We start with an 88-residue minibinder and its target, the helicase ATP-binding domain of the dengue virus type 1 genome polyprotein.

Target: DEVFKKRNLTIMDLHPGSGKTRRYLPAIVREAIKRKLRTLILAPTRVVASEMAEALKGMPIRYQTTAVKSEHTGREIVDLMCHATFTMRLLSPVRVPNYNMIIMDEAHFTDPASIAARGYISTRVGMGEAAAIFMTATPPGSVEAFPQSNAVIQDEE

Starting binder: DSERKRAINEVANPVISYLRRLIRKSKNKSDKKELRKLLKEFIKLMKEKLKAESYKKKEEIVKKIRKLFQKMTKIIKKIKKKKRKKNN

The binder's first helix lays V11 against target L90, L91 and Y120, while E10, P14, V15 and Y18 follow the target helix spanning I115 to T123. From its second helix, M46 and K49 meet target L91. Its third helix runs from target P93 past M88 to P112 and T110.

All structures and outcomes here are computed, by comparing predicted interfaces, rather than measured. Each round makes replacements in the incumbent, our best binder so far, and is judged against it.

## Round 1

With Y18F+Y55K+F69M, predicted affinity stays put. F18 keeps target I115 and adds T110, K55 still meets target P93, and M69 covers target M88, P112 and A113 as phenylalanine did. Flexible, nonpolar methionine seems a fair substitute, but we keep the starting design.

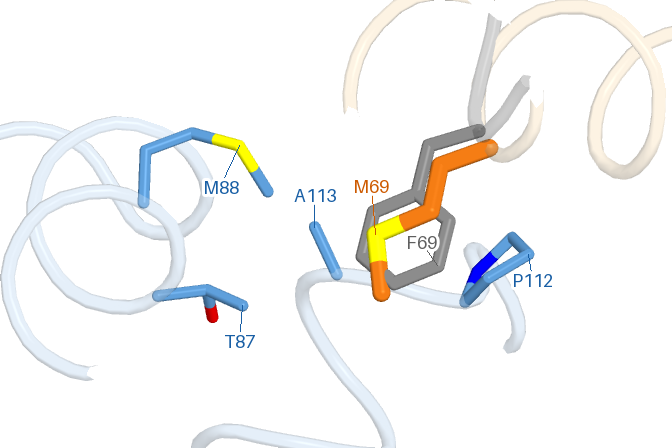
F69M beside target T87, M88, P112 and A113, with the old side chain gray, the new orange and target residues blue. These views use one predicted model apiece and draw its polar contacts as dashes; some don't hold up in repeat predictions, and the text doesn't count them.

## Round 2

Applied to this binder, E10Q+K49P is predicted to be neutral. Q10 reaches target Y120 as well as T123. Proline gives up K49's hydrogen bond to the target L91 backbone, while binder I65 picks up that leucine. Gains and losses may cancel, and the incumbent stays.

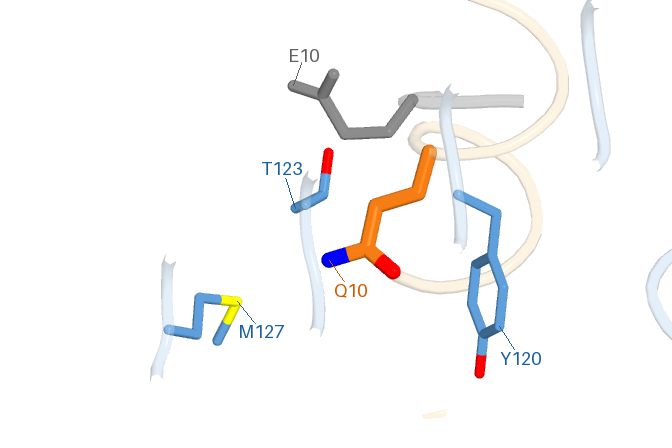
E10Q near target Y120, T123 and M127.

## Round 3

With I8V+Y55K+K58Q, the modelled hold on the target tightens, and we carry all three forward. I8 only grazed target L90 and L91, and V8 has no stable partner. K55 and Q58 rest on target P93 like their predecessors, so the contacts don't explain the gain.

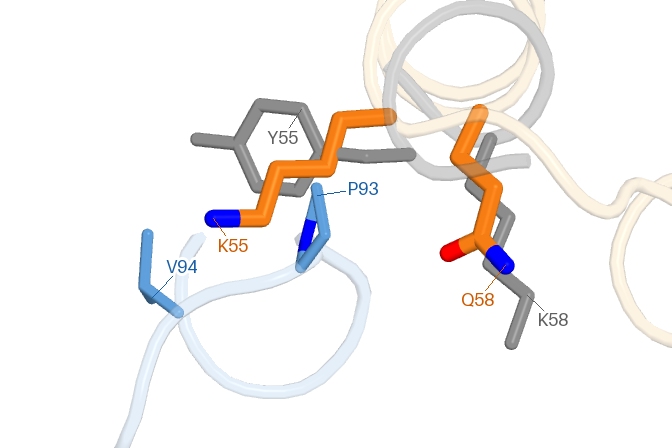
Y55K+K58Q beside target P93 and V94.

## Round 4

With E10I+V11I+V62K in place, computed binding stays level. I10 adds target Y120, while I11 trades that ring for target A116. K62 stays on target L91 and hydrogen-bonds to S92, and binder R6 forms a salt bridge with target E129. The new polar contacts bring no net benefit, and nothing is kept.

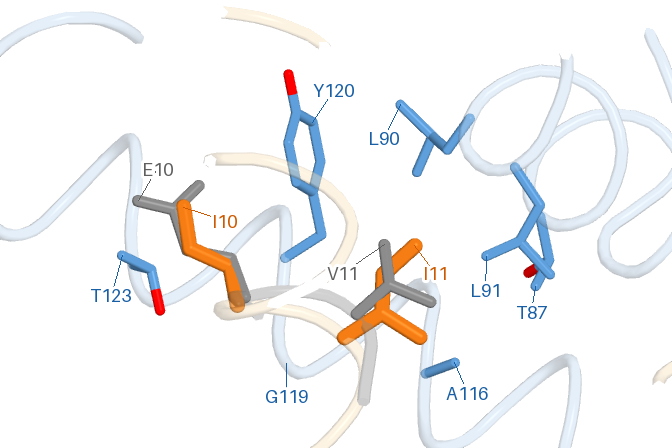
E10I+V11I among target L90, L91, A116, Y120 and T123.

## Round 5

We try S54K+F69M+K80Q, and the predicted verdict is neutral. Binder position 54, in a loop, stays clear of the target. M69 again covers phenylalanine's patch, and Q80 preserves the hydrogen bond to target T110, which evidently needs no charge. The incumbent stands.

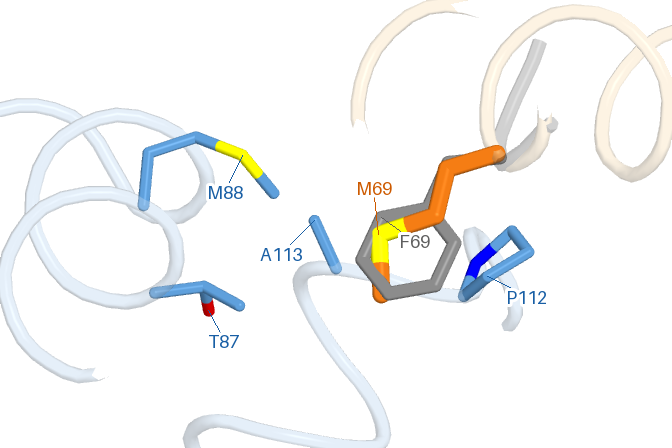
F69M against target T87, M88, P112 and A113.

## Round 6

Given N28D+R66K, affinity is expected to stay where it is. Binder loop position 28 has no lasting target contact either way. The shorter K66 only brushes target M88, where arginine rested, apparently at little cost. Neither replacement is kept.

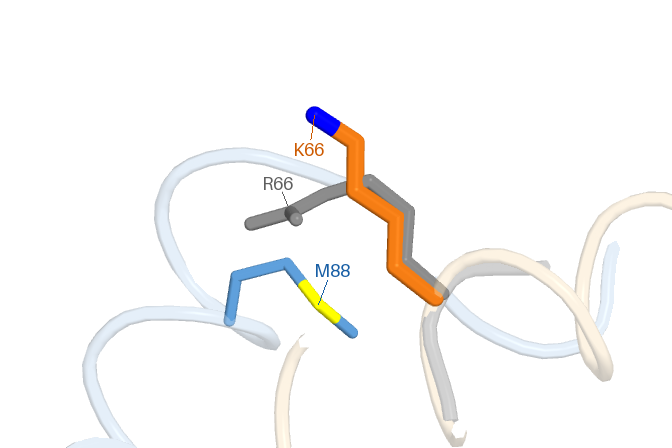
R66K beside target M88.

## Round 7

Applied to the incumbent, K55L+V62H+M72I is predicted to harm binding, so we discard it. L55 and I72 keep target P93 and P112 respectively, but H62 leaves target L91 for M88 and S92. Binder M46, E59 and I76 also lose contacts. Bulkier, more polar histidine may fit valine's place poorly, though this round doesn't isolate it.

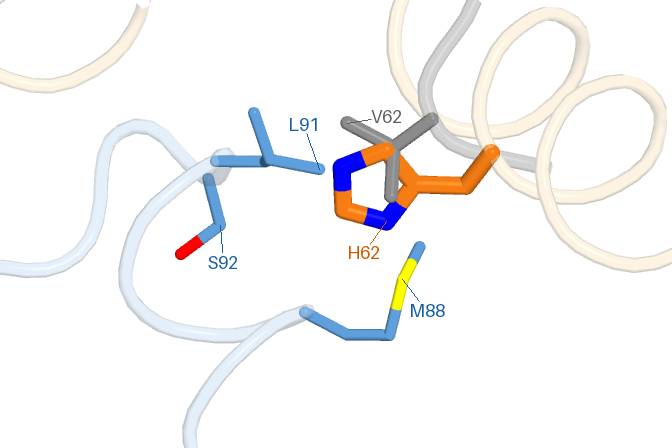
V62H near target M88, L91 and S92.

## Round 8

With Y18F+E59R, the predicted hold is unchanged, and so is the incumbent. F18 touches target T110 and I115 as tyrosine did, suggesting the hydroxyl is dispensable. Binder position 59 reverses its charge yet still lies against the target's uncharged P93.

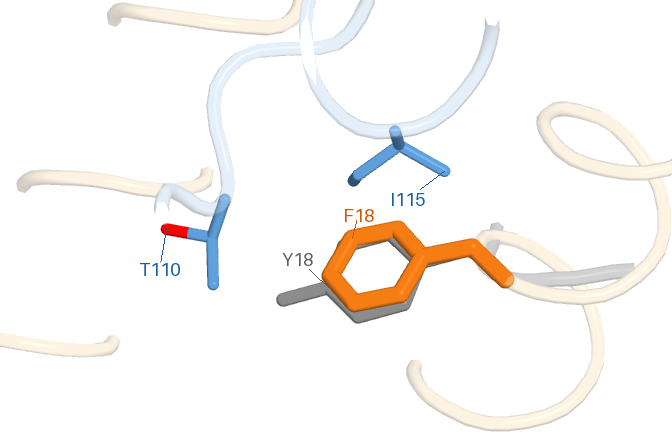
Y18F beside target T110 and I115.

## Round 9

With R66H+I76F in place, modelled binding remains level. H66 takes over the contact with target M88, and F76 the one with target P112. These nonpolar spots seem to accept rings without rewarding them, so we keep neither.

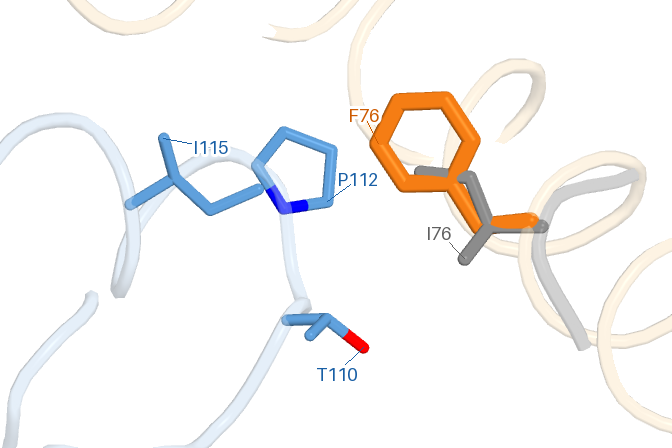
I76F near target T110, P112 and I115.

## Round 10

For K25F+F69L, the computed verdict is neutral. Binder position 25 finds no regular partner before or after. The smaller L69 only skims target M88, P112 and A113, along with T87, while binder R21 gains target E144. A looser fit here seems tolerable, and the incumbent remains.

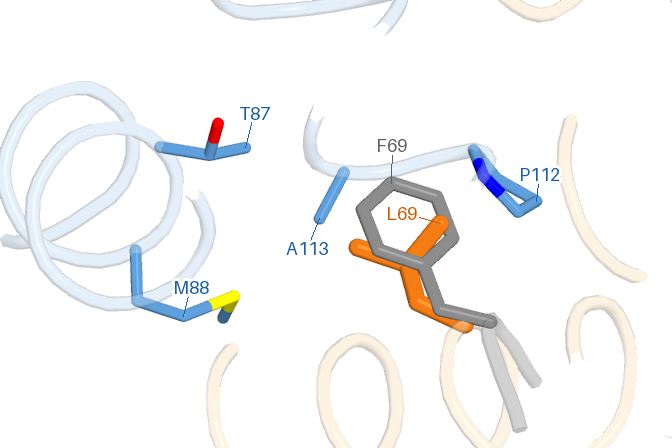
F69L facing target T87, M88, P112 and A113.

## Round 11

If we make K55Y+T73I+K80Y, predicted affinity drops sharply. Y55 still meets target P93. I73 presses on target D111 and P112, which threonine only grazed, and Y80 loses the hydrogen bond to target T110. Crowding an acidic group with a nonpolar side chain could be costly, as could the lost bond or undoing Y55K. We reject the set.

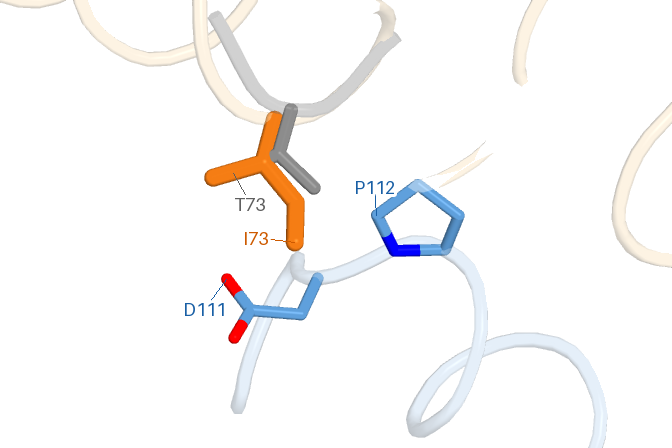
T73I beside target D111 and P112.

## Round 12

In this binder, V15A+Q58W+F69M is predicted to be strongly detrimental, and is dropped. A15 loses valine's seat on target A116. W58 spreads over target S92 and P93 and bonds to the L91 backbone, while binder K49 loses its own bond there. M69 keeps its partners and has appeared in neutral rounds, so suspicion falls on the small alanine or the bulky tryptophan.

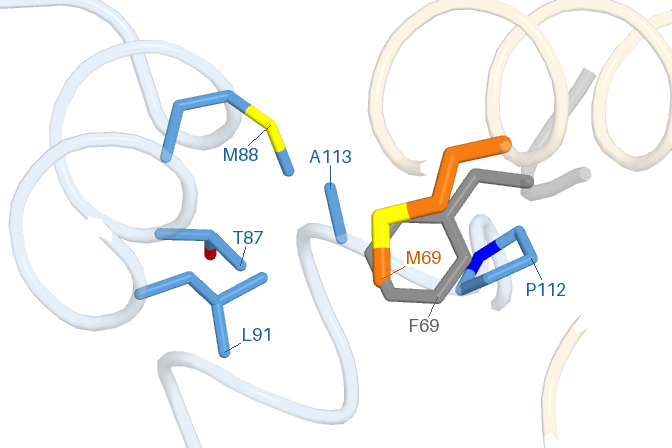
F69M among target T87, M88, L91, P112 and A113.

## Round 13

With E10I+K49N+E59Q, the computed hold tightens, giving us a new incumbent. I10 spans target Y120 and T123, where a nonpolar side chain plausibly suits the ring. N49 keeps the hydrogen bond to the target L91 backbone without lysine's packing, Q59 stays on target P93, and binder R4 reaches target L91 and S92. E10I was also in neutral round 4, so we can't credit it alone.

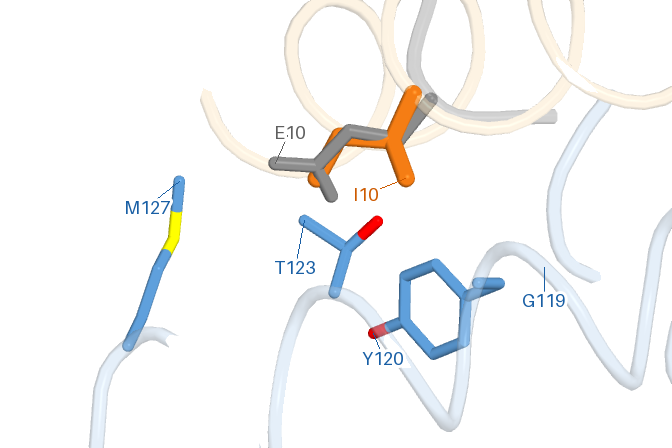
E10I near target G119, Y120, T123 and M127.

## Round 14

With P14A+K63N in place, predicted binding rises, and both are carried forward. Proline sat on target G119, whereas A14 lightly touches target I115, A116 and G119. Binder position 63 stays out of contact. Binder R4 now hydrogen-bonds to the backbone of target L91 and S92, though some packing is lost. Removing a proline may let the first helix settle better, but that is an inference.

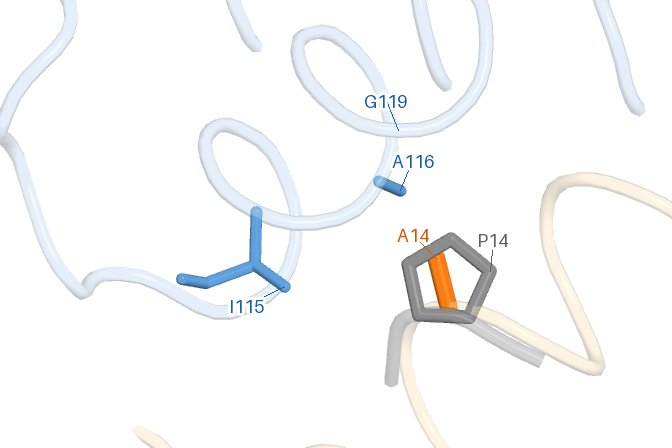
P14A facing target I115, A116 and G119.

## Round 15

We try R4F+A7E+V62T, and the predicted verdict is a loss. F4 lies on target L91, S92 and P93 but cannot make arginine's hydrogen bonds. E7 brings a charge against target L90 and loses Y120, while the more polar T62 only grazes target L91. Any of these could hurt, and the incumbent stays.

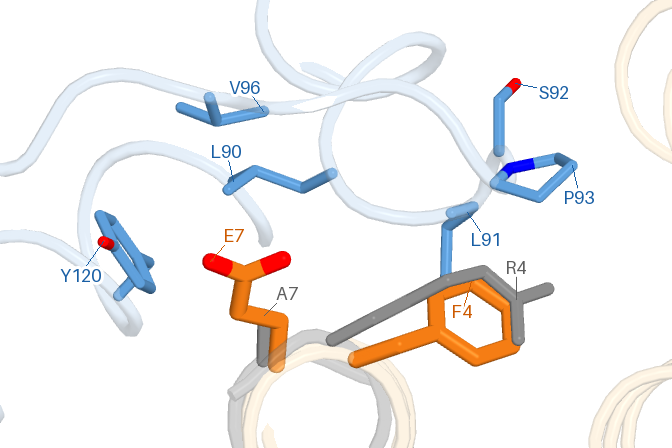
R4F+A7E near target L90, L91, S92, P93 and Y120.

## Round 16

Given Y18F+S54K+K80Q, affinity is expected to stay put. F18 retains target I115, K54 remains away from the interface, and Q80 hydrogen-bonds to target T110, which lysine was simply touching. We keep none of them.

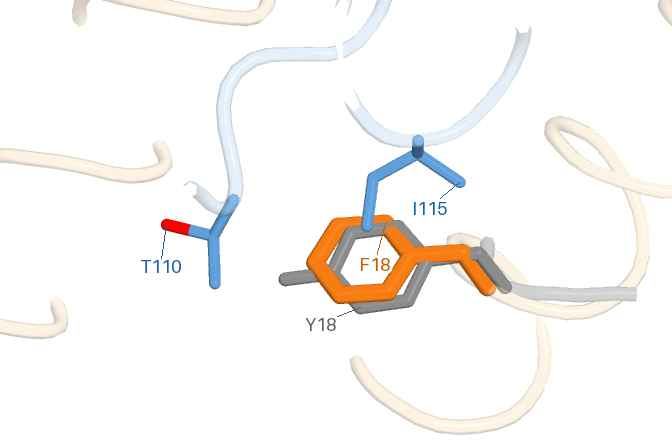
Y18F alongside target T110 and I115.

## The resulting design

The best design comes from round 14. It carries I8V+E10I+P14A+K49N+Y55K+K58Q+E59Q+K63N and is predicted to bind far better than the start, with a confidently modelled interface.

Final binder: DSERKRAVNIVANAVISYLRRLIRKSKNKSDKKELRKLLKEFIKLMKENLKAESKKKQQEIVNKIRKLFQKMTKIIKKIKKKKRKKNN

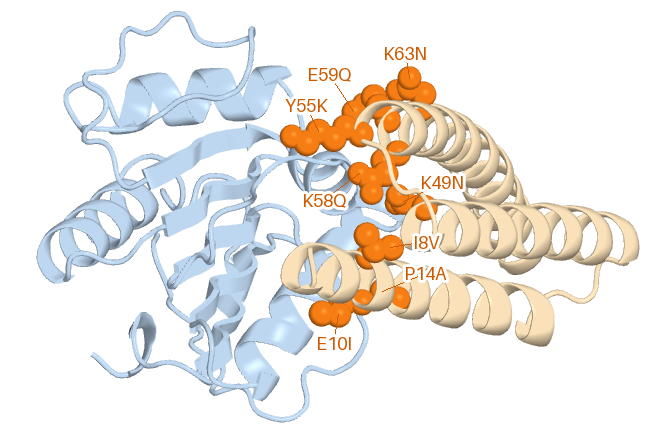
The final complex, target pale blue and binder pale orange, with side chains that differ from the start as orange spheres.

So what does this target want? The predictions favor nonpolar cover for its L90, L91, A116 and Y120, supplied by binder A7, V8, I10, V11, V15, M46, V62 and I65. A second patch, around target M88, P112 and I115, takes hydrophobic side chains at binder positions 18, 69, 72 and 76, with some freedom of shape.

The favored designs also offer hydrogen-bond donors, binder R4 and N49, to the target backbone around L91. They set the polar K55, Q58 and Q59 beside target P93, and have alanine in place of proline at binder position 14.

The predictions disfavor combinations that shrink binder V15 while enlarging Q58, put isoleucine at 73 with tyrosines at 55 and 80, or pull V62's position off target L91, including the one that strips R4 of its hydrogen bonds and puts a charge at position 7. Those replacements came in groups, so each warning belongs to the group.